Side-chain replacements in a minibinder against a deazaflavin-dependent oxidoreductase

The starting design is an 87-residue minibinder that lies against its target mainly through its second helix, with support from the first. The target is an actinomycete deazaflavin-dependent oxidoreductase of the nitroreductase family.

Target sequence: MGKIDFLAYNKPIIEEFRANNGVVGGDYEGKPLALITTKGAKSGKDRVSPVSYINDGDRVVIAATNAGLDYHPQWFNNLQANPVLTVEVLGERYEARATELEGEERTRLWADLVASNKLLGRYESKTTRRIPVLVLERTVTSERRTA

Starting binder sequence: MSESESESSFERLFEEALKVMREIAREAAEVEDEEDKDELIEFLAQRAAEKKERLREESEKTGRSASAYIQAIDRFLESYLEEYRRR

Co-folded model of the target and the binder:
Amino acid sequence: MGKIDFLAYNKPIIEEFRANNGVVGGDYEGKPLALITTKGAKSGKDRVSPVSYINDGDRVVIAATNAGLDYHPQWFNNLQANPVLTVEVLGERYEARATELEGEERTRLWADLVASNKLLGRYESKTTRRIPVLVLERTVTSERRTA
Amino acid sequence: MSESESESSFERLFEEALKVMREIAREAAEVEDEEDKDELIEFLAQRAAEKKERLREESEKTGRSASAYIQAIDRFLESYLEEYRRR
């Protein structure tokens, strides 16, 4: 049986998220959260991570701020190895492909993320690392002829 | 805001920060998987930053310094990062 082992710290967050249409209270009260599931670059195991996000139309936008540390978060490295992931937002669950933004689009959506959560601007000021900004777009599942 | 209320809010915010950070650190010490340890340490850093921001906001509101509390959170985080880098 393919069982996903959640980190004990994350397990109640994940359970509340899934039981409450993507809403988690306590320290997360009033904060938009997504769950992303990536393949571990070393282990190949599914890794479930709660992340802050914004919407850009039908796309979800996230940033690899890693609290201003000088290295990328592990989920970003996982996505570089395999850009296909599962996204959960507000009771929806779907597969997506992550694309790193560049140029003017990256600049605009980074500014939108910071406008949504000014702590992200503080993280940027504490590192020289260029923070990756990613869009998550729903993958086109098999055509209806397979259903 | 009275001085007593201000002291209580700093102490409450600091104790909440330590509780969350100790919980994450305890799990990081117990897990064997290196990817799990990496994820918990990143989460520890994120929660530390959020809790320090709460203390900075309270400091601005009250005009009182939170620097001792912020330094204590930094020392906790740096101790863990040093152990992580020893591998």
């Amino acid at each position: 049986m393919g069982k996903i082992d959640f980190l004990a710290y994350n397990k109640p967050i994940i359970e509340e998220f899934r039981a409450n249409n993507g809403v988690v209270g306590g320290d997360y009260e009033g904060k938009p959260l997504a769950l992303i599931t990536t393949k571990g670059a070393k282990s190949g195991k599914d890794r479930v991570s709660p992340v802050s996000y914004i919407n850009d139309g039908d796309r979800v936008v996230i940033a690899a701020t890693n609290a201003g540390l000088d290295y990328h978060p592990q989920w970003f490295n996982n996505l570089q190895a395999n850009p296909v992931l599962t996204v959960e937002v507000l009771g929806e669950r779907y597969e997506a492909r992550a694309t790193e933004l560049e140029g003017e689009e990256r600049t605009r959506l980074w500014a939108d993320l910071v406008a949504s959560n000014k702590l992200l601007g503080r993280y940027e000021s504490k590192t020289t690392r260029r923070i990756p900004v990613l869009v998550l777009e729903r993958t086109v599942t098999s055509e209806r002829r397979t259903a | 805001m009275s001085e007593s209320e201000s002291e209580s809010s700093f102490e409450r915010l600091f104790e909440e920060a330590l509780k969350v950070m100790r919980e994450i650190a305890r799990e990081a010490a117990e897990v064997e998987d290196e990817e799990d340890k990496d994820e918990l340490i990143e989460f520890l850093a994120q929660r530390a930053a959020e809790k320090k921001e709460r203390l900075r906001e309270e400091s601005e509101k009250t005009g009182r310094s939170a620097s001792a509390y912020i330094q204590a959170i930094d020392r906790f985080l740096e101790s863990y990062l040093e152990e992580y880098r020893r591998r």

All structures and binding effects here are computed, not measured, and may be mistaken.

Binder V20, I24, E27, L40 and F43 gather around target L7, A8 and Y9, while binder E35, D36 and E39 form salt bridges with target R47. Farther along helix 2, binder E42 meets target N66, P73 and Q74, binder R47 and K51 pair with target D27, and binder E53 and R56 lie against target R122. Replacements are always in the binder, and each mutant is compared with the parent sequence, the best design up to that point.

Mutant 1. Adding E27M and E42Y should make binding weaker. Methionine packs on target I4 and Y9 but gives up the glutamate's hydrogen bonds to the backbone of target A8 and Y9. Tyrosine trades a hydrogen bond to the target Q74 backbone for one to target W75, and binder E39 loses its salt bridge. The lost polar contacts may outweigh the new packing, though neither replacement can be singled out.

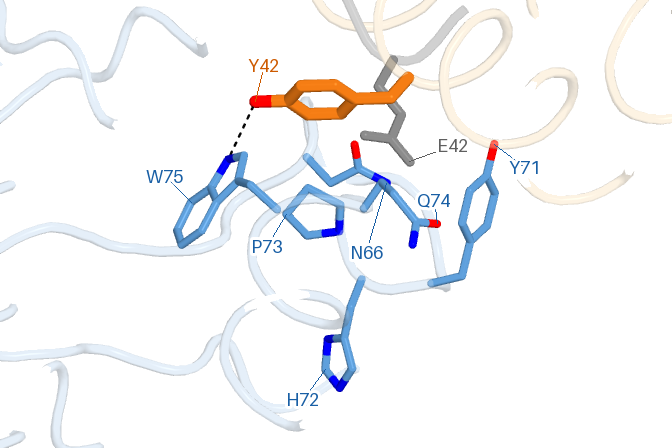
E42Y near target N66, P73, Q74 and W75, with the old side chain gray, the new one orange and target residues blue. Here and below, any dashes link polar atoms that lie close in one sampled model; a bond that most other predictions lack is treated as absent in the text.

Mutant 2. With E42Q, the binder likely ranks below the parent sequence. Glutamine keeps the hydrogen bond to the target Q74 backbone but no longer packs on target N66 and P73, which suggests a looser fit against this loop.

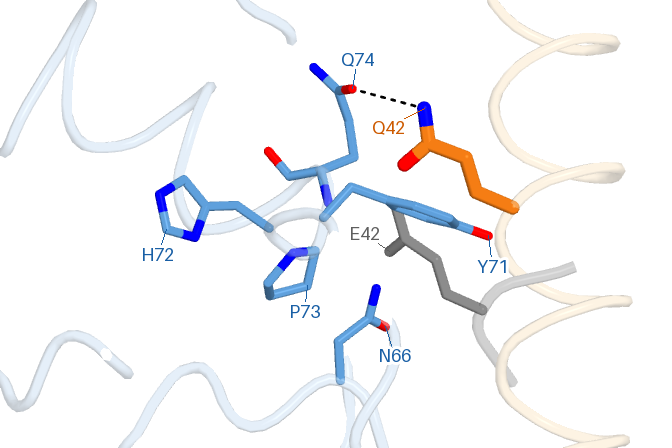
E42Q beside target N66, P73 and Q74.

Mutant 3. Introducing E42H is predicted to leave affinity about the same. Histidine retains only the packing on target N66. Neither the negative charge nor the backbone hydrogen bond therefore seems indispensable, and the contacts do not explain why histidine fares better than glutamine.

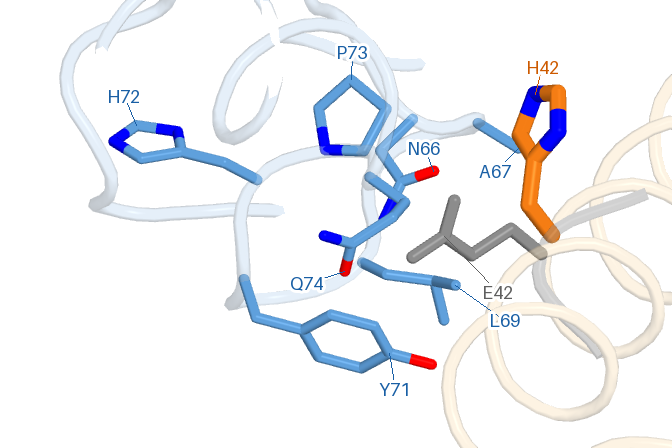
E42H with target N66 and residues Y71 to Q74.

Mutant 4. Against the parent sequence, the E35D variant is expected to lose on affinity. Early in helix 2, the glutamate hydrogen-bonds to target S43 and the K42 backbone and pairs with target R47. Aspartate holds only the target S43 backbone, probably because it is one carbon too short to reach the rest.

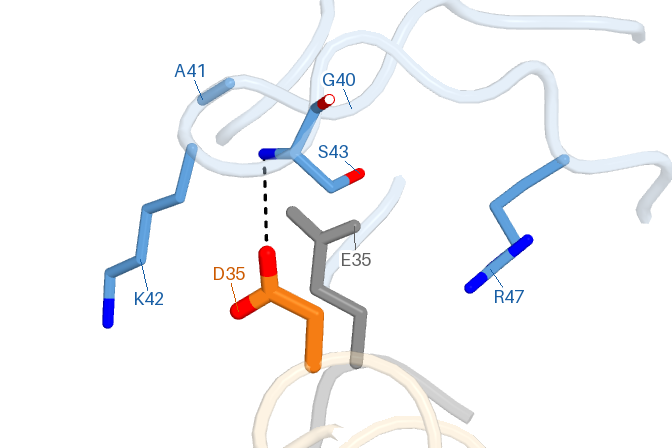
E35D next to target K42, S43 and R47.

Mutant 5. Computed for E35L with E39I: weaker binding. Both new side chains pack on target Q74, and the isoleucine also on target F6, but both salt bridges to target R47 are gone. The binder shifts, and its E27 loses hold of the target backbone. Hydrophobic groups appear to be poor substitutes for acids beside this arginine.

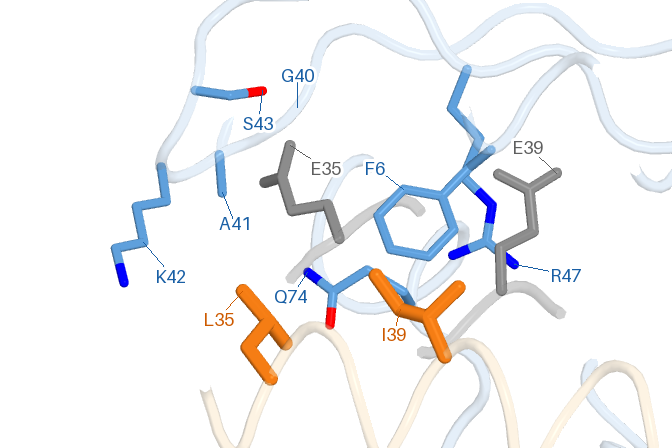
E35L and E39I among target F6, S43, R47 and Q74.

Mutant 6. E23Y is modelled as unfavorable for binding. The helix 1 glutamate only grazes target Y9, whereas tyrosine packs on target I4. Binder E27 meanwhile loses its hydrogen bonds to the backbone of target A8 and Y9, so the ring may gain its contact at a neighbor's expense.

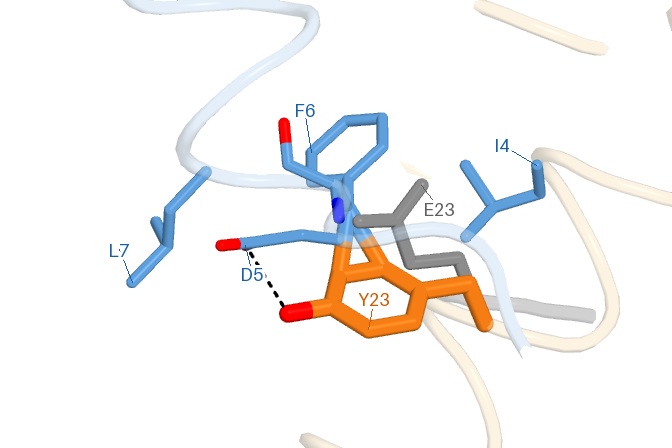
E23Y near target I4 to L7, with the old binder laid onto the new pose.

Mutant 7. Adding D36R should weaken binding. The aspartate packs on target L7 and pairs with target R47, while arginine finds no lasting partner, plausibly because the like charges repel. New contacts form elsewhere, but binder E27 again lets go of the target backbone.

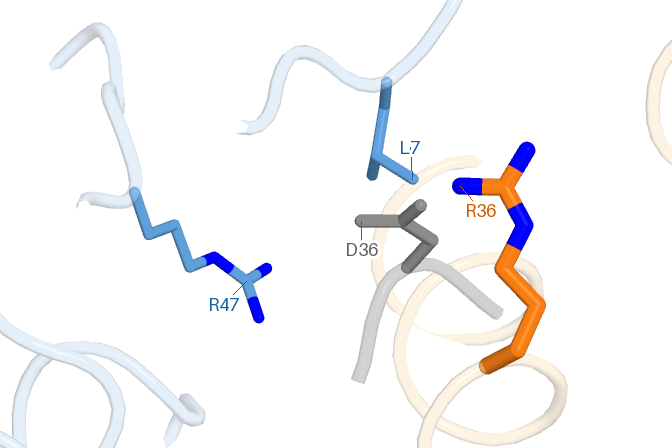
D36R with target L7 and R47.

Mutant 8. With E35M and E42Q, the binder likely ranks far below the parent sequence. No reliable pose emerges, so the new contacts are unknown. E42Q alone costs less, which suggests that removing the polar contacts of binder E35 compounds the loss.

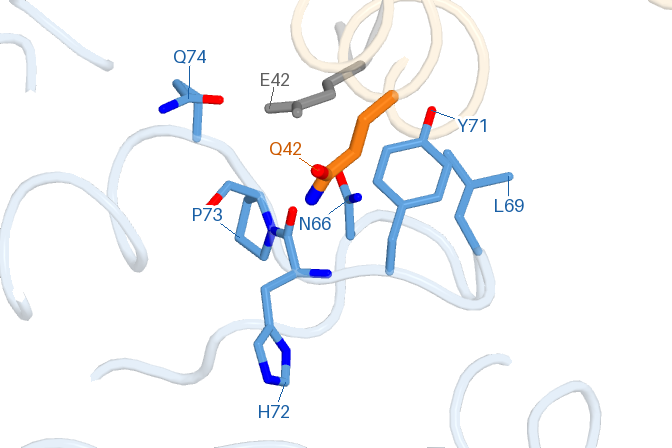
E42Q near target N66, P73 and Q74, with the mutant laid onto the earlier design's pose.

Mutant 9. Introducing F43A raises the predicted affinity. The phenylalanine packs on target Y9 and I13, and alanine keeps only the Y9 contact. Losing a contact does not itself explain a gain, but the smaller side chain may let helix 2 settle more comfortably. F43A is carried forward in the parent sequence.

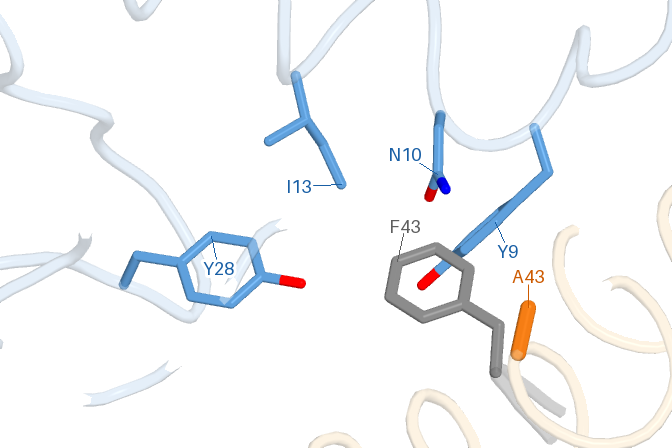
F43A facing target Y9, N10, I13 and Y28.

Mutant 10. Against the new parent sequence, the variant with E42Q and R56E is predicted to lose on affinity. At position 56, salt bridges to target R122 and K126 replace a close approach of like charges. The glutamine, however, scarcely reaches the target loop from Y71 to Q74, and the binder shifts, taking its A45 off target L69. Any benefit of R56E is hidden by the pairing.

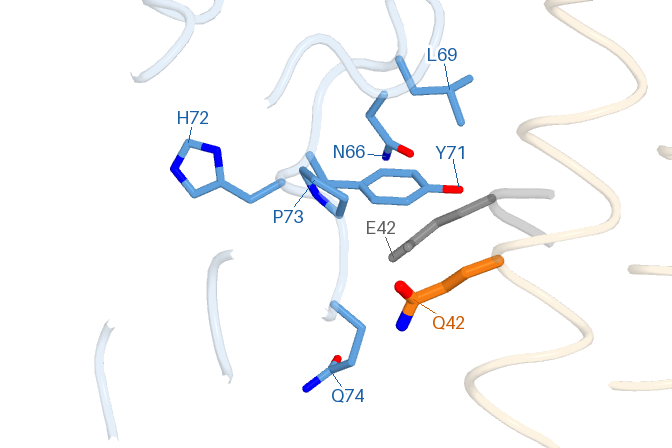
E42Q alongside target L69 and residues Y71 to Q74.

Mutant 11. Computed for E42Q alone, now on the F43A background: weaker binding. Glutamine packs on target N66 but loses target P73 and the hydrogen bond to the Q74 backbone. It is thus disfavored on both backgrounds and could account for the loss in mutant 10.

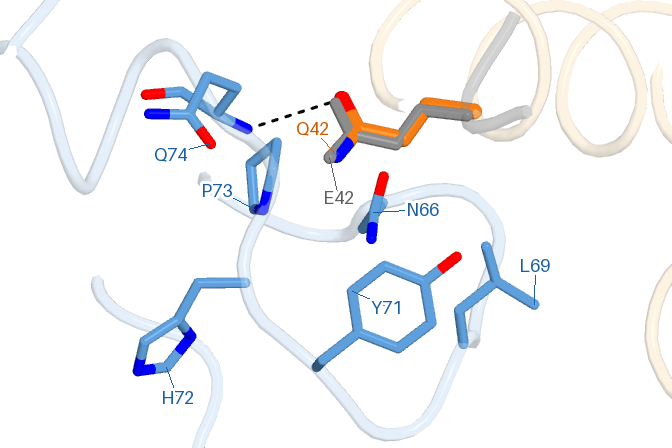
E42Q with target N66, P73 and Q74.

Mutant 12. R54I together with E57L is modelled as favorable for binding. Isoleucine gives up a salt bridge to target D27 but still packs against it. Leucine replaces a glutamate that hardly meets target K31, and packs on target L119 and R122. Binder E53 also gains contacts with target Y123 and K126. Added nonpolar packing late in helix 2 is a plausible cause, although the two replacements are not tested separately. Both join the parent sequence.

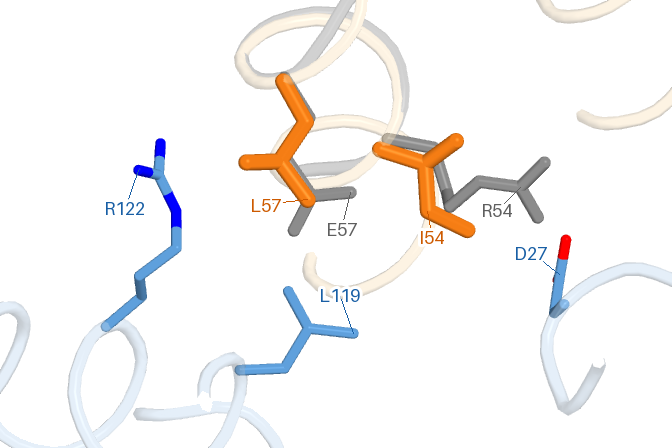
R54I and E57L with target D27, L119 and R122, the old binder laid onto the new pose.

Mutant 13. Adding K61E should make little difference to binding. The lysine has no stable target contact, and glutamate forms a salt bridge with target K118. An ion pair at the rim of an interface competes with water, which may be why it adds nothing evident.

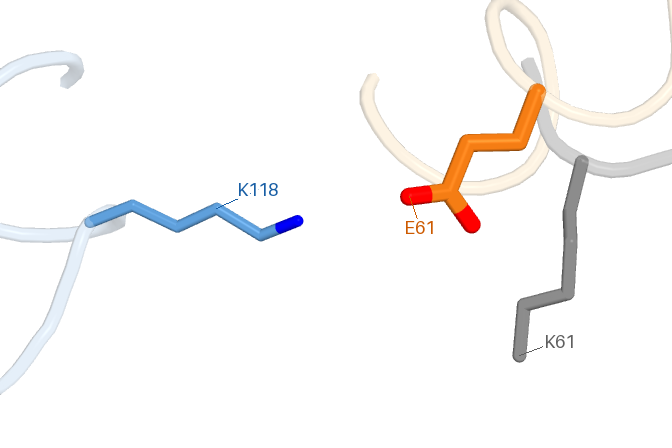
E61 of the K61E mutant near target K118.

Mutant 14. With L40K, the binder likely ranks far below the parent sequence. The leucine packs on target L7 and Y9, whereas lysine holds neither, and binder E27 loses its backbone hydrogen bonds as well. A charge seems poorly tolerated in this hydrophobic patch.

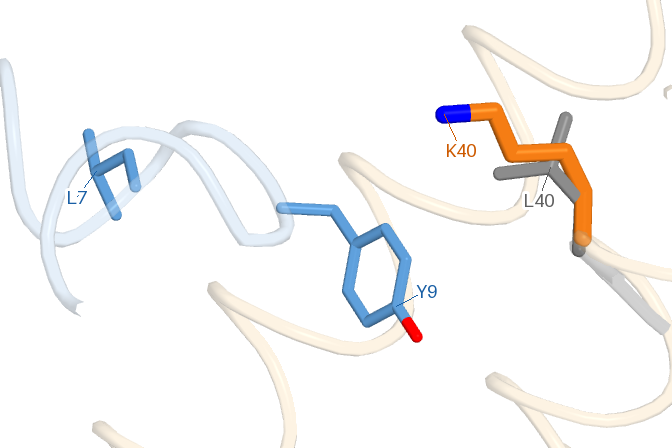
L40K beside target L7 and Y9.

Mutant 15. Introducing R47K is expected to keep affinity about level. In the current parent, this binder arginine only brushes target Y9, N10 and I13, and lysine similarly skims target D27 and Y28. There appears to be little to gain or lose between them.

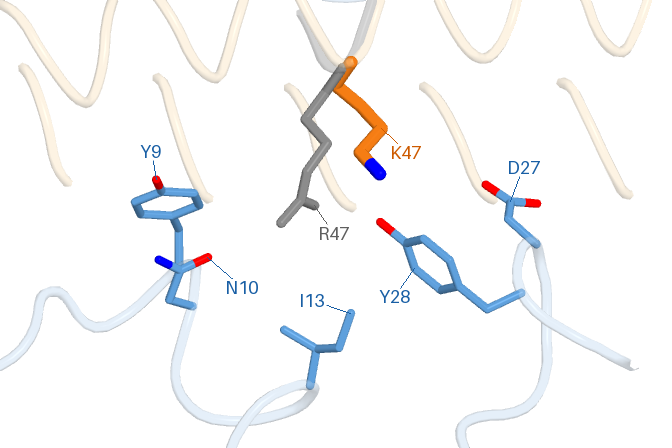
Binder R47K among target Y9, N10, I13, D27 and Y28.

Mutant 16. Against the parent sequence, the L57M variant roughly ties on predicted affinity. Methionine preserves the packing on target L119 and R122 and extends to target K118. Either nonpolar side chain seems to suit this surface.

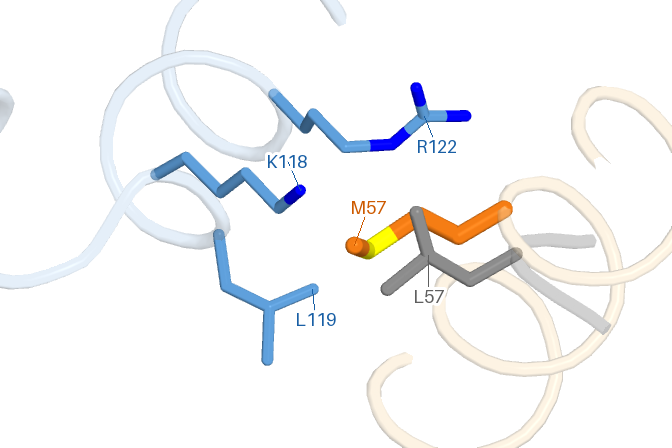
L57M against target K118, L119 and R122.

Mutant 17. Computed for R56K: essentially unaltered binding. Both side chains place a positive charge near target K126, so any repulsion presumably remains.

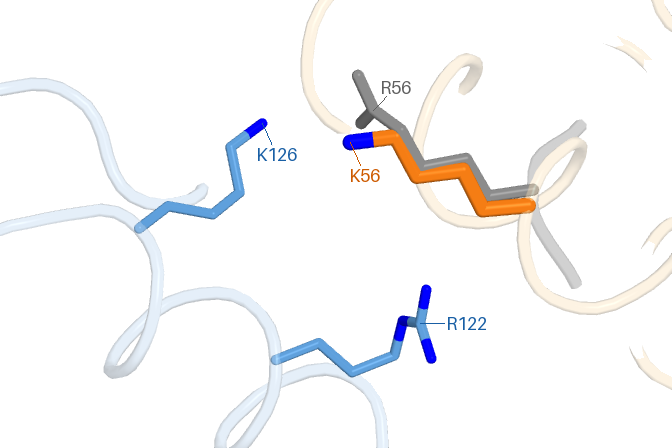
R56K near target R122 and K126.

Mutant 18. E42N combined with Q46L is modelled as unfavorable for binding. Leucine packs on target N66 and A67, which the glutamine only skirts. The shorter asparagine loses target P73 and Q74 and just grazes target Y71, while binder E39 loses target Y9. These losses may exceed what the leucine adds, but the two effects cannot be separated.

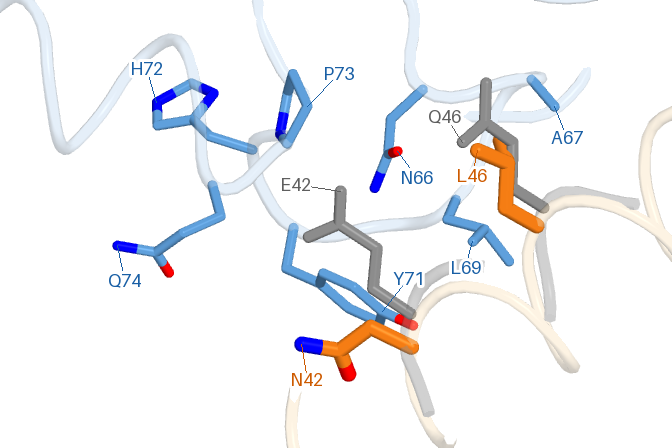
E42N and Q46L with target N66, A67, Y71, P73 and Q74.

Mutant 19. Adding L40M should make binding weaker. Methionine packs on target L7 and Y9 just as leucine does, so the contacts give no explanation. The branched, less flexible leucine may simply fit better.

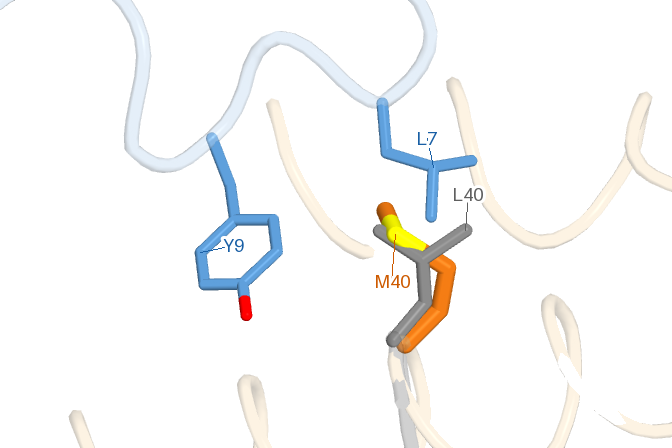
L40M beside target L7 and Y9.

The best design overall is mutant 12, which carries F43A, R54I and E57L. It is predicted to bind far better than the starting design, and its interface is modelled with confidence.

Final binder sequence: MSESESESSFERLFEEALKVMREIAREAAEVEDEEDKDELIEALAQRAAEKKEILRLESEKTGRSASAYIQAIDRFLESYLEEYRRR

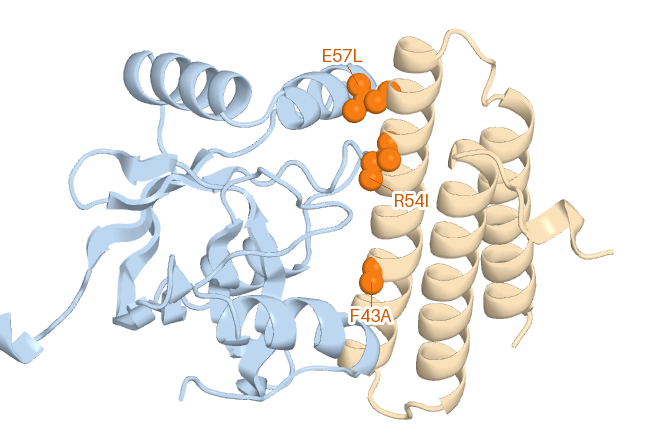
The final complex, with the target pale blue, the binder pale orange and side chains that differ from the start shown as orange spheres.

Around target L7 to Y9, the predictions favor leucine at binder position 40, alanine over phenylalanine at 43, and a glutamate at 27 that hydrogen-bonds to the target backbone. Target R47 calls for the acidic binder group E35, D36 and E39, with the full reach of glutamate at 35. Binder position 42, by target P73 and Q74, does best with glutamate or histidine. Late in helix 2, the favored design pairs isoleucine at 54 with leucine or methionine at 57, which covers target L119 and R122, while binder E53 and E60 meet the nearby positive charges. The swaps tried at binder positions 47, 56 and 61 matter little when made alone. The predictions argue against lysine or methionine at binder position 40, tyrosine at 23, glutamine at 42, and shortening, neutralizing or reversing the acids that face target R47.